The target is a DUF1876 domain-containing protein from Amycolatopsis.

Target sequence: MTQQTRNWQFDVTMDHEPRRTRAQIVLRAPEGYEFSGVGLAHRSGPARVSGYLALGRAMSDLTEELLEAAMIELEVEADRVWSS

Starting nanobody, numbered sequentially along its chain: DVQLVESGGGLVQPGGSLRLSCAASGDTFDIRVNGWYRQAPGKQRELVATIYSSGLIRYADSVKGRFTISRDNAKNTVYLQMNSLRPEDTAVYYCNARLPSEDPYYEDYWGQGTLVTVSS

All the structures and binding effects here are computed, not measured.

## Mutant 1

We begin with Y52R/E102T. The binder's Y52, in CDR2, rests against target E68, while its E102, in CDR3, lies against target L40, A41 and H42.

The pair is expected to help, and we carry it forward. R52 keeps the old contact and adds salt bridges to target E64 and E65. T102 keeps its neighbors, hydrogen-bonds to target H42, and uses its backbone to bond with target R57. Either set of new bonds could explain the gain.

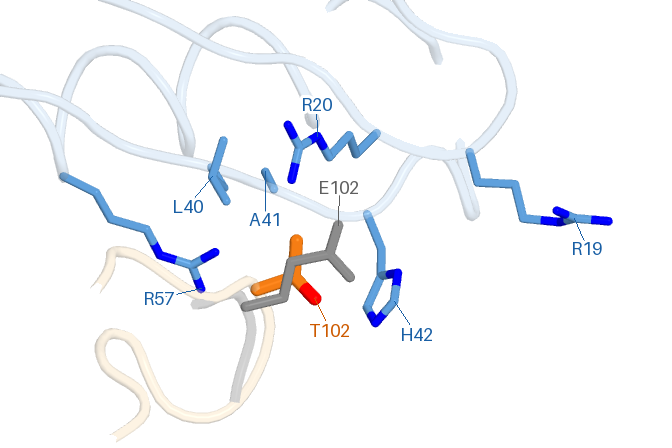
E102T among target L40, A41, H42 and R57, with the old side chain gray, the new one orange and target residues blue. Only one of the repeated predictions is pictured each time, with dashes for its possible hydrogen bonds; the text goes by what most predictions agree on, which may be fewer bonds.

## Mutant 2

P100Y/T102L changes two CDR3 residues. The proline sits against target V38 and L40, and the threonine covers target L40 through H42.

Compared with the best design so far, this is expected to hurt badly. No reliable bound arrangement emerges, so we can only infer that the larger side chains fit poorly against the target's strand.

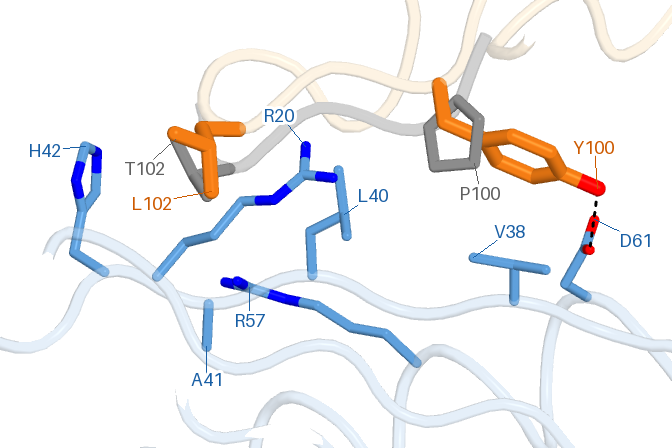
P100Y/T102L beside target V38, L40, A41 and H42.

## Mutant 3

Now consider R32H/Y106H. In CDR1, R32 hydrogen-bonds to target S36, leans on V38 and forms a salt bridge with D61. The binder's Y106 also hydrogen-bonds to that aspartate.

These histidines are expected to hurt greatly, and the binder's placement becomes uncertain. Histidine is shorter than either original and mostly neutral, so both links to target D61 may suffer.

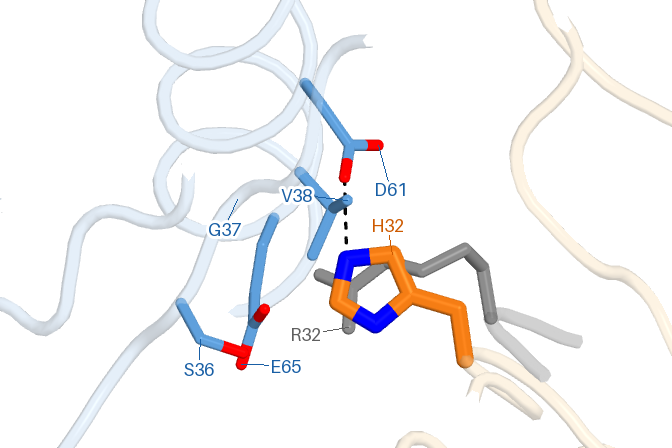
R32H near target S36, V38 and D61.

## Mutant 4

In F29V/D30G/S54D, the binder's F29 grazes target R22, its D30 forms a salt bridge with that arginine, and its S54 hydrogen-bonds to target E65.

The trio is expected to hurt severely, with no dependable complex to inspect. Plausibly, it removes one charge attraction while introducing repulsion at target E65.

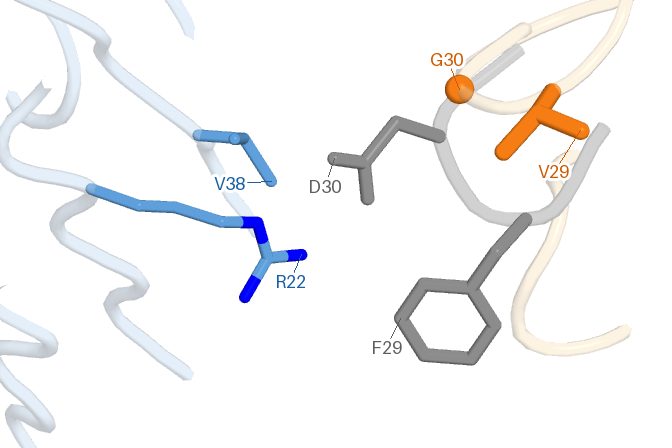
F29V/D30G beside target R22 and V38.

## Mutant 5

D27E/R32G/R58T replaces an aspartate with no lasting contact and two binder arginines. R32 bridges target S36 and D61, while R58, in CDR2, pairs with target E68 and E75.

Together they are expected to hurt a great deal. The binding geometry is unresolved, but losing two positive charges opposite an acidic helix is a likely cause.

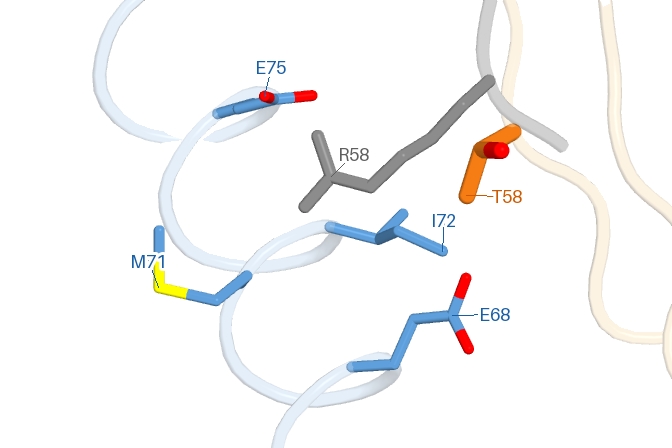
R58T facing target E68, I72 and E75.

## Mutant 6

What about R32E/S54A? The binder's R32 engages target S36, V38 and D61, and its S54 bonds to target E65.

This mutant is expected to hurt sharply, and it cannot be placed with confidence. Glutamate would probably repel target D61, and alanine has no hydroxyl to offer target E65.

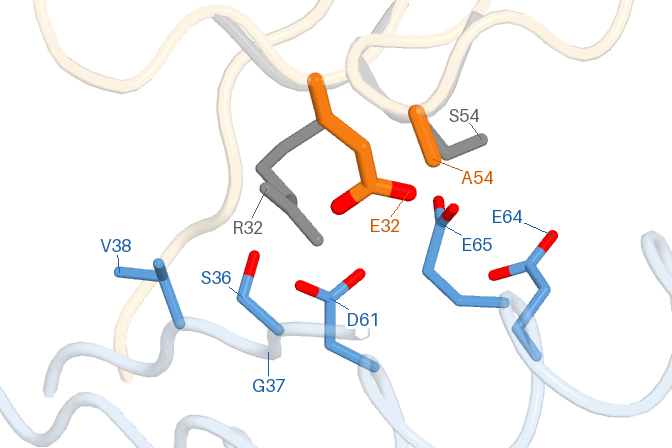
R32E/S54A laid onto the earlier design's pose, near target S36, D61 and E65.

## Mutant 7

Next is R32S/R52P/L56F. The binder's R32 pairs with target D61, its R52 pairs with target E64 and E65, and its L56 nestles against target E68, A69 and I72.

The combination is expected to hurt heavily, leaving no trustworthy structure. Lost salt bridges may be responsible, though proline could also distort CDR2, and we cannot judge the phenylalanine separately.

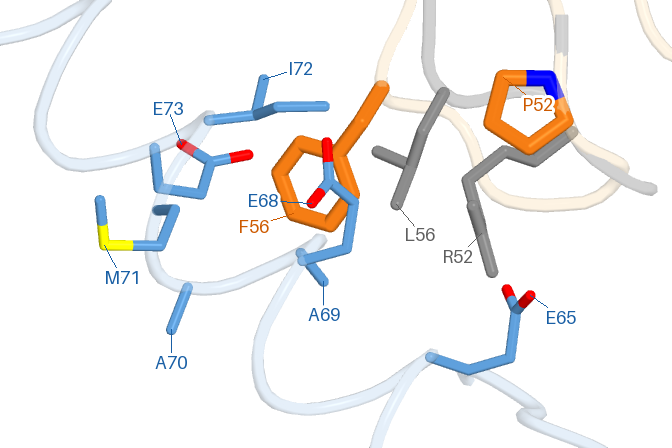
R52P/L56F overlaid on the earlier design's pose, beside target E65, E68, A69 and I72.

## Mutant 8

L56I/D103Y/P104G alters the leucine lying on target E68, A69 and I72, plus two CDR3 residues without consistent target contacts.

These changes are expected to help, and all three join the best design so far. I56 covers the same helical patch, while Y103 and G104 only brush target R57. Elsewhere, binder D30 gains a salt bridge to target R20, and binder R32 and R58 settle against target D61 and I72, respectively. Perhaps the whole binder seats better, but no single change can take the credit.

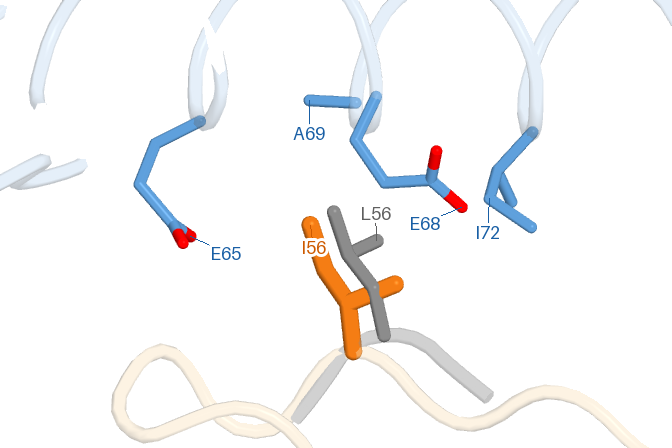
L56I against target E68, A69 and I72.

## Mutant 9

T102E/Y103W/G104P stays within CDR3. T102 touches target R20, L40, A41 and H42 and bonds through its backbone to target R57, which the other two residues skim.

Here the changes are expected to hurt substantially. E102 retains only target A41 and H42, W103 and P104 make no stable contact, and the salt bridge to target R20 disappears. A longer side chain at 102 or a stiffer loop may spoil the fit.

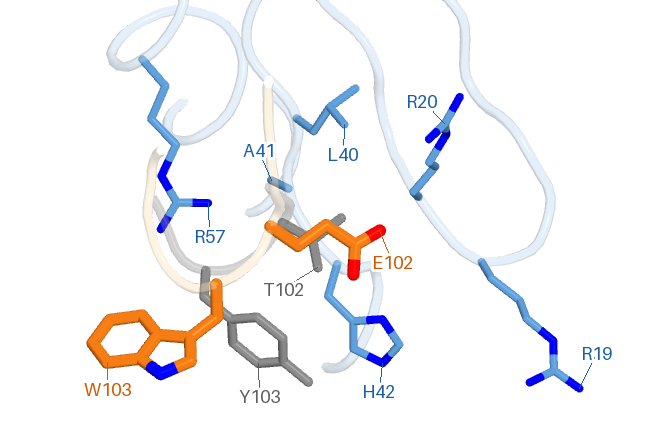
T102E/Y103W near target R20, A41, H42 and R57.

## Mutant 10

With D30E/R58S, we change the binder aspartate paired with target R20 and R22, and the arginine that pairs with target E68 and E75 while resting on I72.

The result is expected to hurt. E30 preserves both its salt bridges, but S58 scarcely reaches target I72. That points to the lost charge pairs at position 58 as the likelier cause.

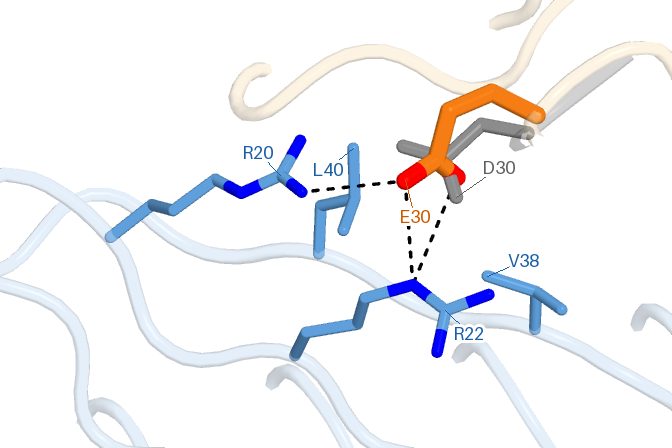
D30E beside target R20 and R22.

## Mutant 11

R32Y/R58Y/G104F introduces three aromatic rings. They replace the binder arginine paired with target D61, the one paired with target E68 and E75, and the glycine grazing target R57.

The rings are expected to hurt greatly, and no convincing complex forms. Tyrosine presumably cannot substitute for positive charge along this acidic surface.

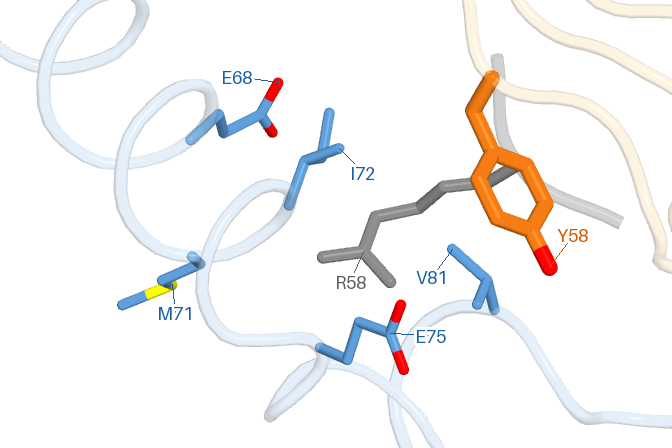
R58Y near target E68, M71, I72 and E75.

## Mutant 12

In P100R/S101A, both original CDR3 residues meet target L40, the proline closely and the serine faintly.

This pair is expected to hurt badly. Without a reliable placement, our best guess is that a long, charged arginine suits the hydrophobic patch less well than compact, rigid proline.

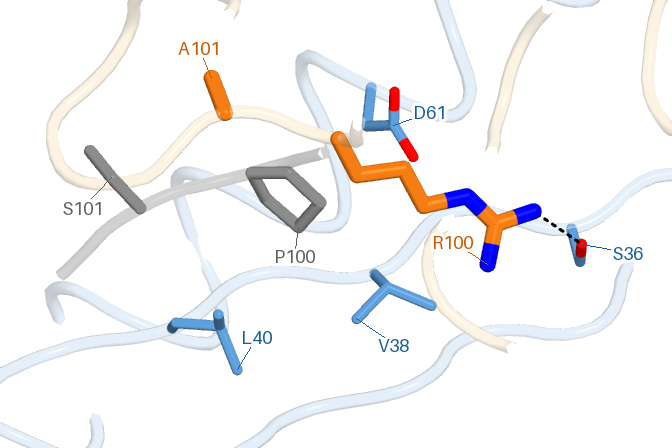
P100R/S101A beside target V38 and L40.

## Mutant 13

Take T102G/G104L. The binder's threonine lies against target R20, L40, A41 and H42, and its glycine lightly contacts target R57.

These changes are expected to hurt. G102 makes backbone hydrogen bonds to target H42 and R57 but loses the packing, while L104 adds little. Backbone bonds alone apparently do not replace threonine's fit, although the salt bridge to target R20 is also lost.

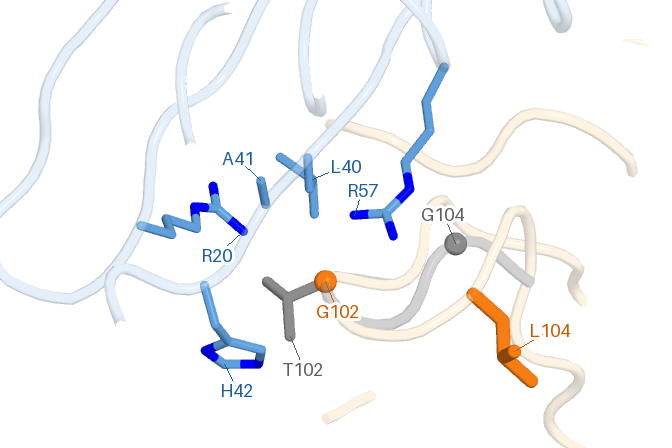
T102G/G104L near target L40, H42 and R57.

## Mutant 14

R58K/P100Y/T102I spans two loops. The arginine pairs with target E68 and E75, the proline rests on target L40, and the threonine covers target R20 and L40 through H42.

The set is expected to hurt severely, and its bound position is unclear. Lysine keeps the charge but has less reach, and extra bulk at binder positions 100 and 102 may crowd the target's strand.

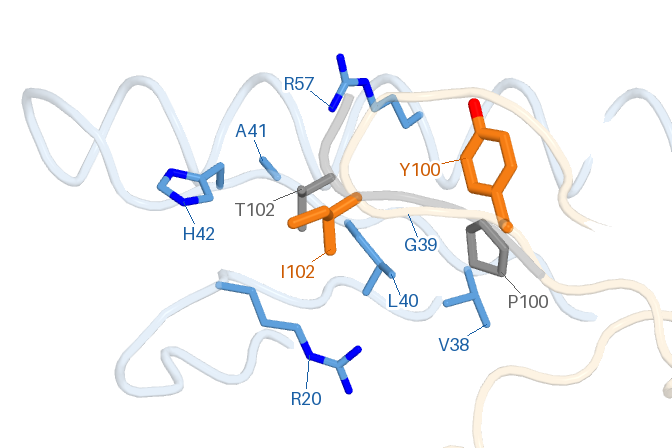
P100Y/T102I against target V38, L40, A41 and H42.

## Mutant 15

G55N/Y105F changes one residue in CDR2 and one in CDR3. Neither holds a steady target contact in the best design so far.

The two are expected to help, so we keep both. N55 still has no regular partner, but F105 lies against target R57 and S60. Binder G104 gains a backbone hydrogen bond to target R57, though the salt bridge to target R20 goes. Dropping the hydroxyl may let the ring settle onto the helix, but that change is never tested alone.

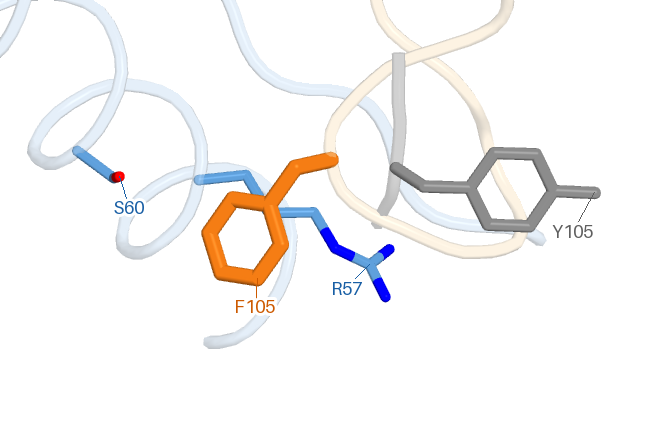
Y105F beside target R57 and S60.

## Mutant 16

In R52S/I57V/S101N, the original arginine forms salt bridges with target E64 and E65. The isoleucine just reaches target I72, and the serine skims target L40 and R57.

This is expected to make little difference, and the best design so far stands. S52 hydrogen-bonds to target E65, while V57 and N101 remain peripheral. New CDR1 bonds to target R20, R22 and S36 may offset the lost salt bridges.

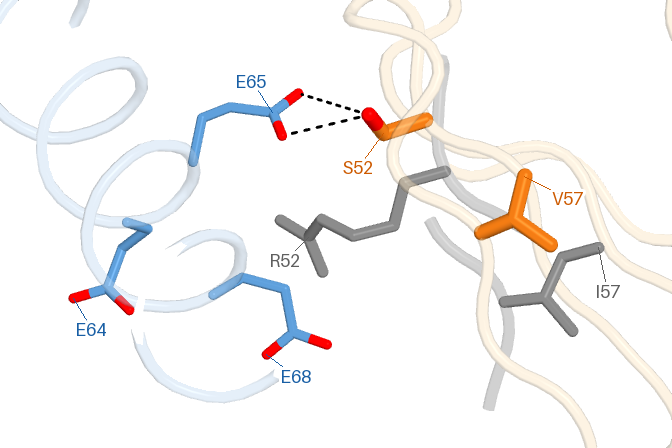
R52S/I57V near target E64, E65 and E68.

## Mutant 17

F29Y/S54D replaces the binder phenylalanine now resting on target R22 and the serine bonded to target E65.

It is expected to hurt a great deal. Y29 hydrogen-bonds to target R20, but D54 puts a negative charge right beside target E65. Repulsion is the likely problem, consistent with the other mutant containing S54D.

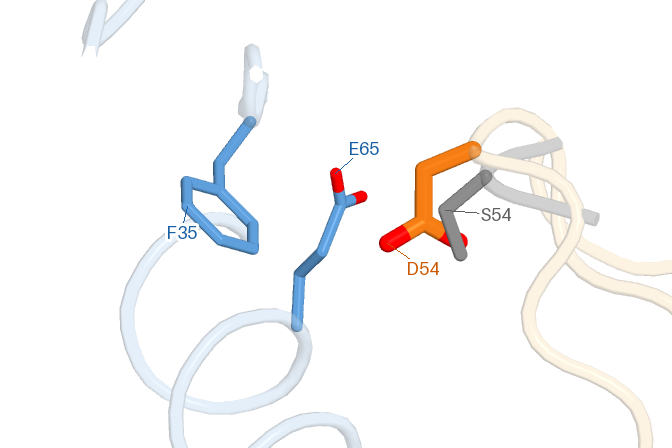
S54D beside target F35 and E65.

## What this target wants

The best design overall carries Y52R/G55N/L56I/E102T/D103Y/P104G/Y105F. It is predicted to bind far better than the start, with moderate confidence in its modelled interface.

Final sequence: DVQLVESGGGLVQPGGSLRLSCAASGDTFDIRVNGWYRQAPGKQRELVATIRSSNIIRYADSVKGRFTISRDNAKNTVYLQMNSLRPEDTAVYYCNARLPSTYGFYEDYWGQGTLVTVSS

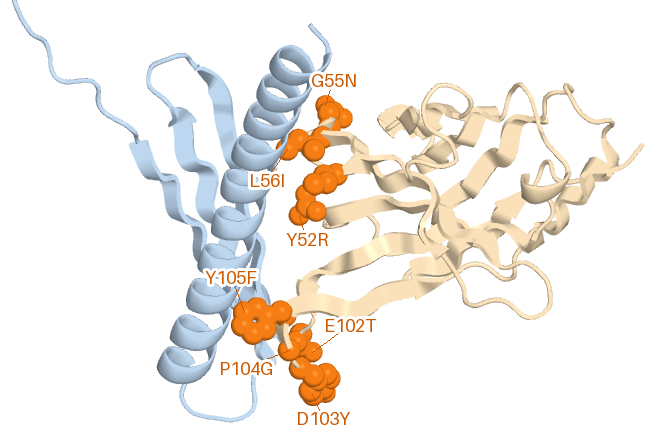
The whole final complex, with the target pale blue, the binder pale orange and side chains that differ from the start as orange spheres.

The predictions favor positive charge facing the target's acidic helix: binder R32 at target D61, and binder R58 at target E68 and E75. Every mutant replacing either fares worse, though always alongside other changes. Binder R52 pairs with target E64 and E65, but serine is tolerated there in one combination.

Around these, the favored binder has a neutral hydrogen-bonding S54 at target E65, Y106 at target D61 and E64, a hydrophobic I56 on target A69 and I72, and an acid at position 30 opposite target R22. In CDR3, the predictions favor compact P100 and T102 against the target's strand from V38 to H42, with flexible G104 and aromatic F105 beside target R57.

They argue against removing the arginines at binder positions 32 and 58, placing an acid at 54, adding bulk at 100 or 102, or stripping 102 down to glycine.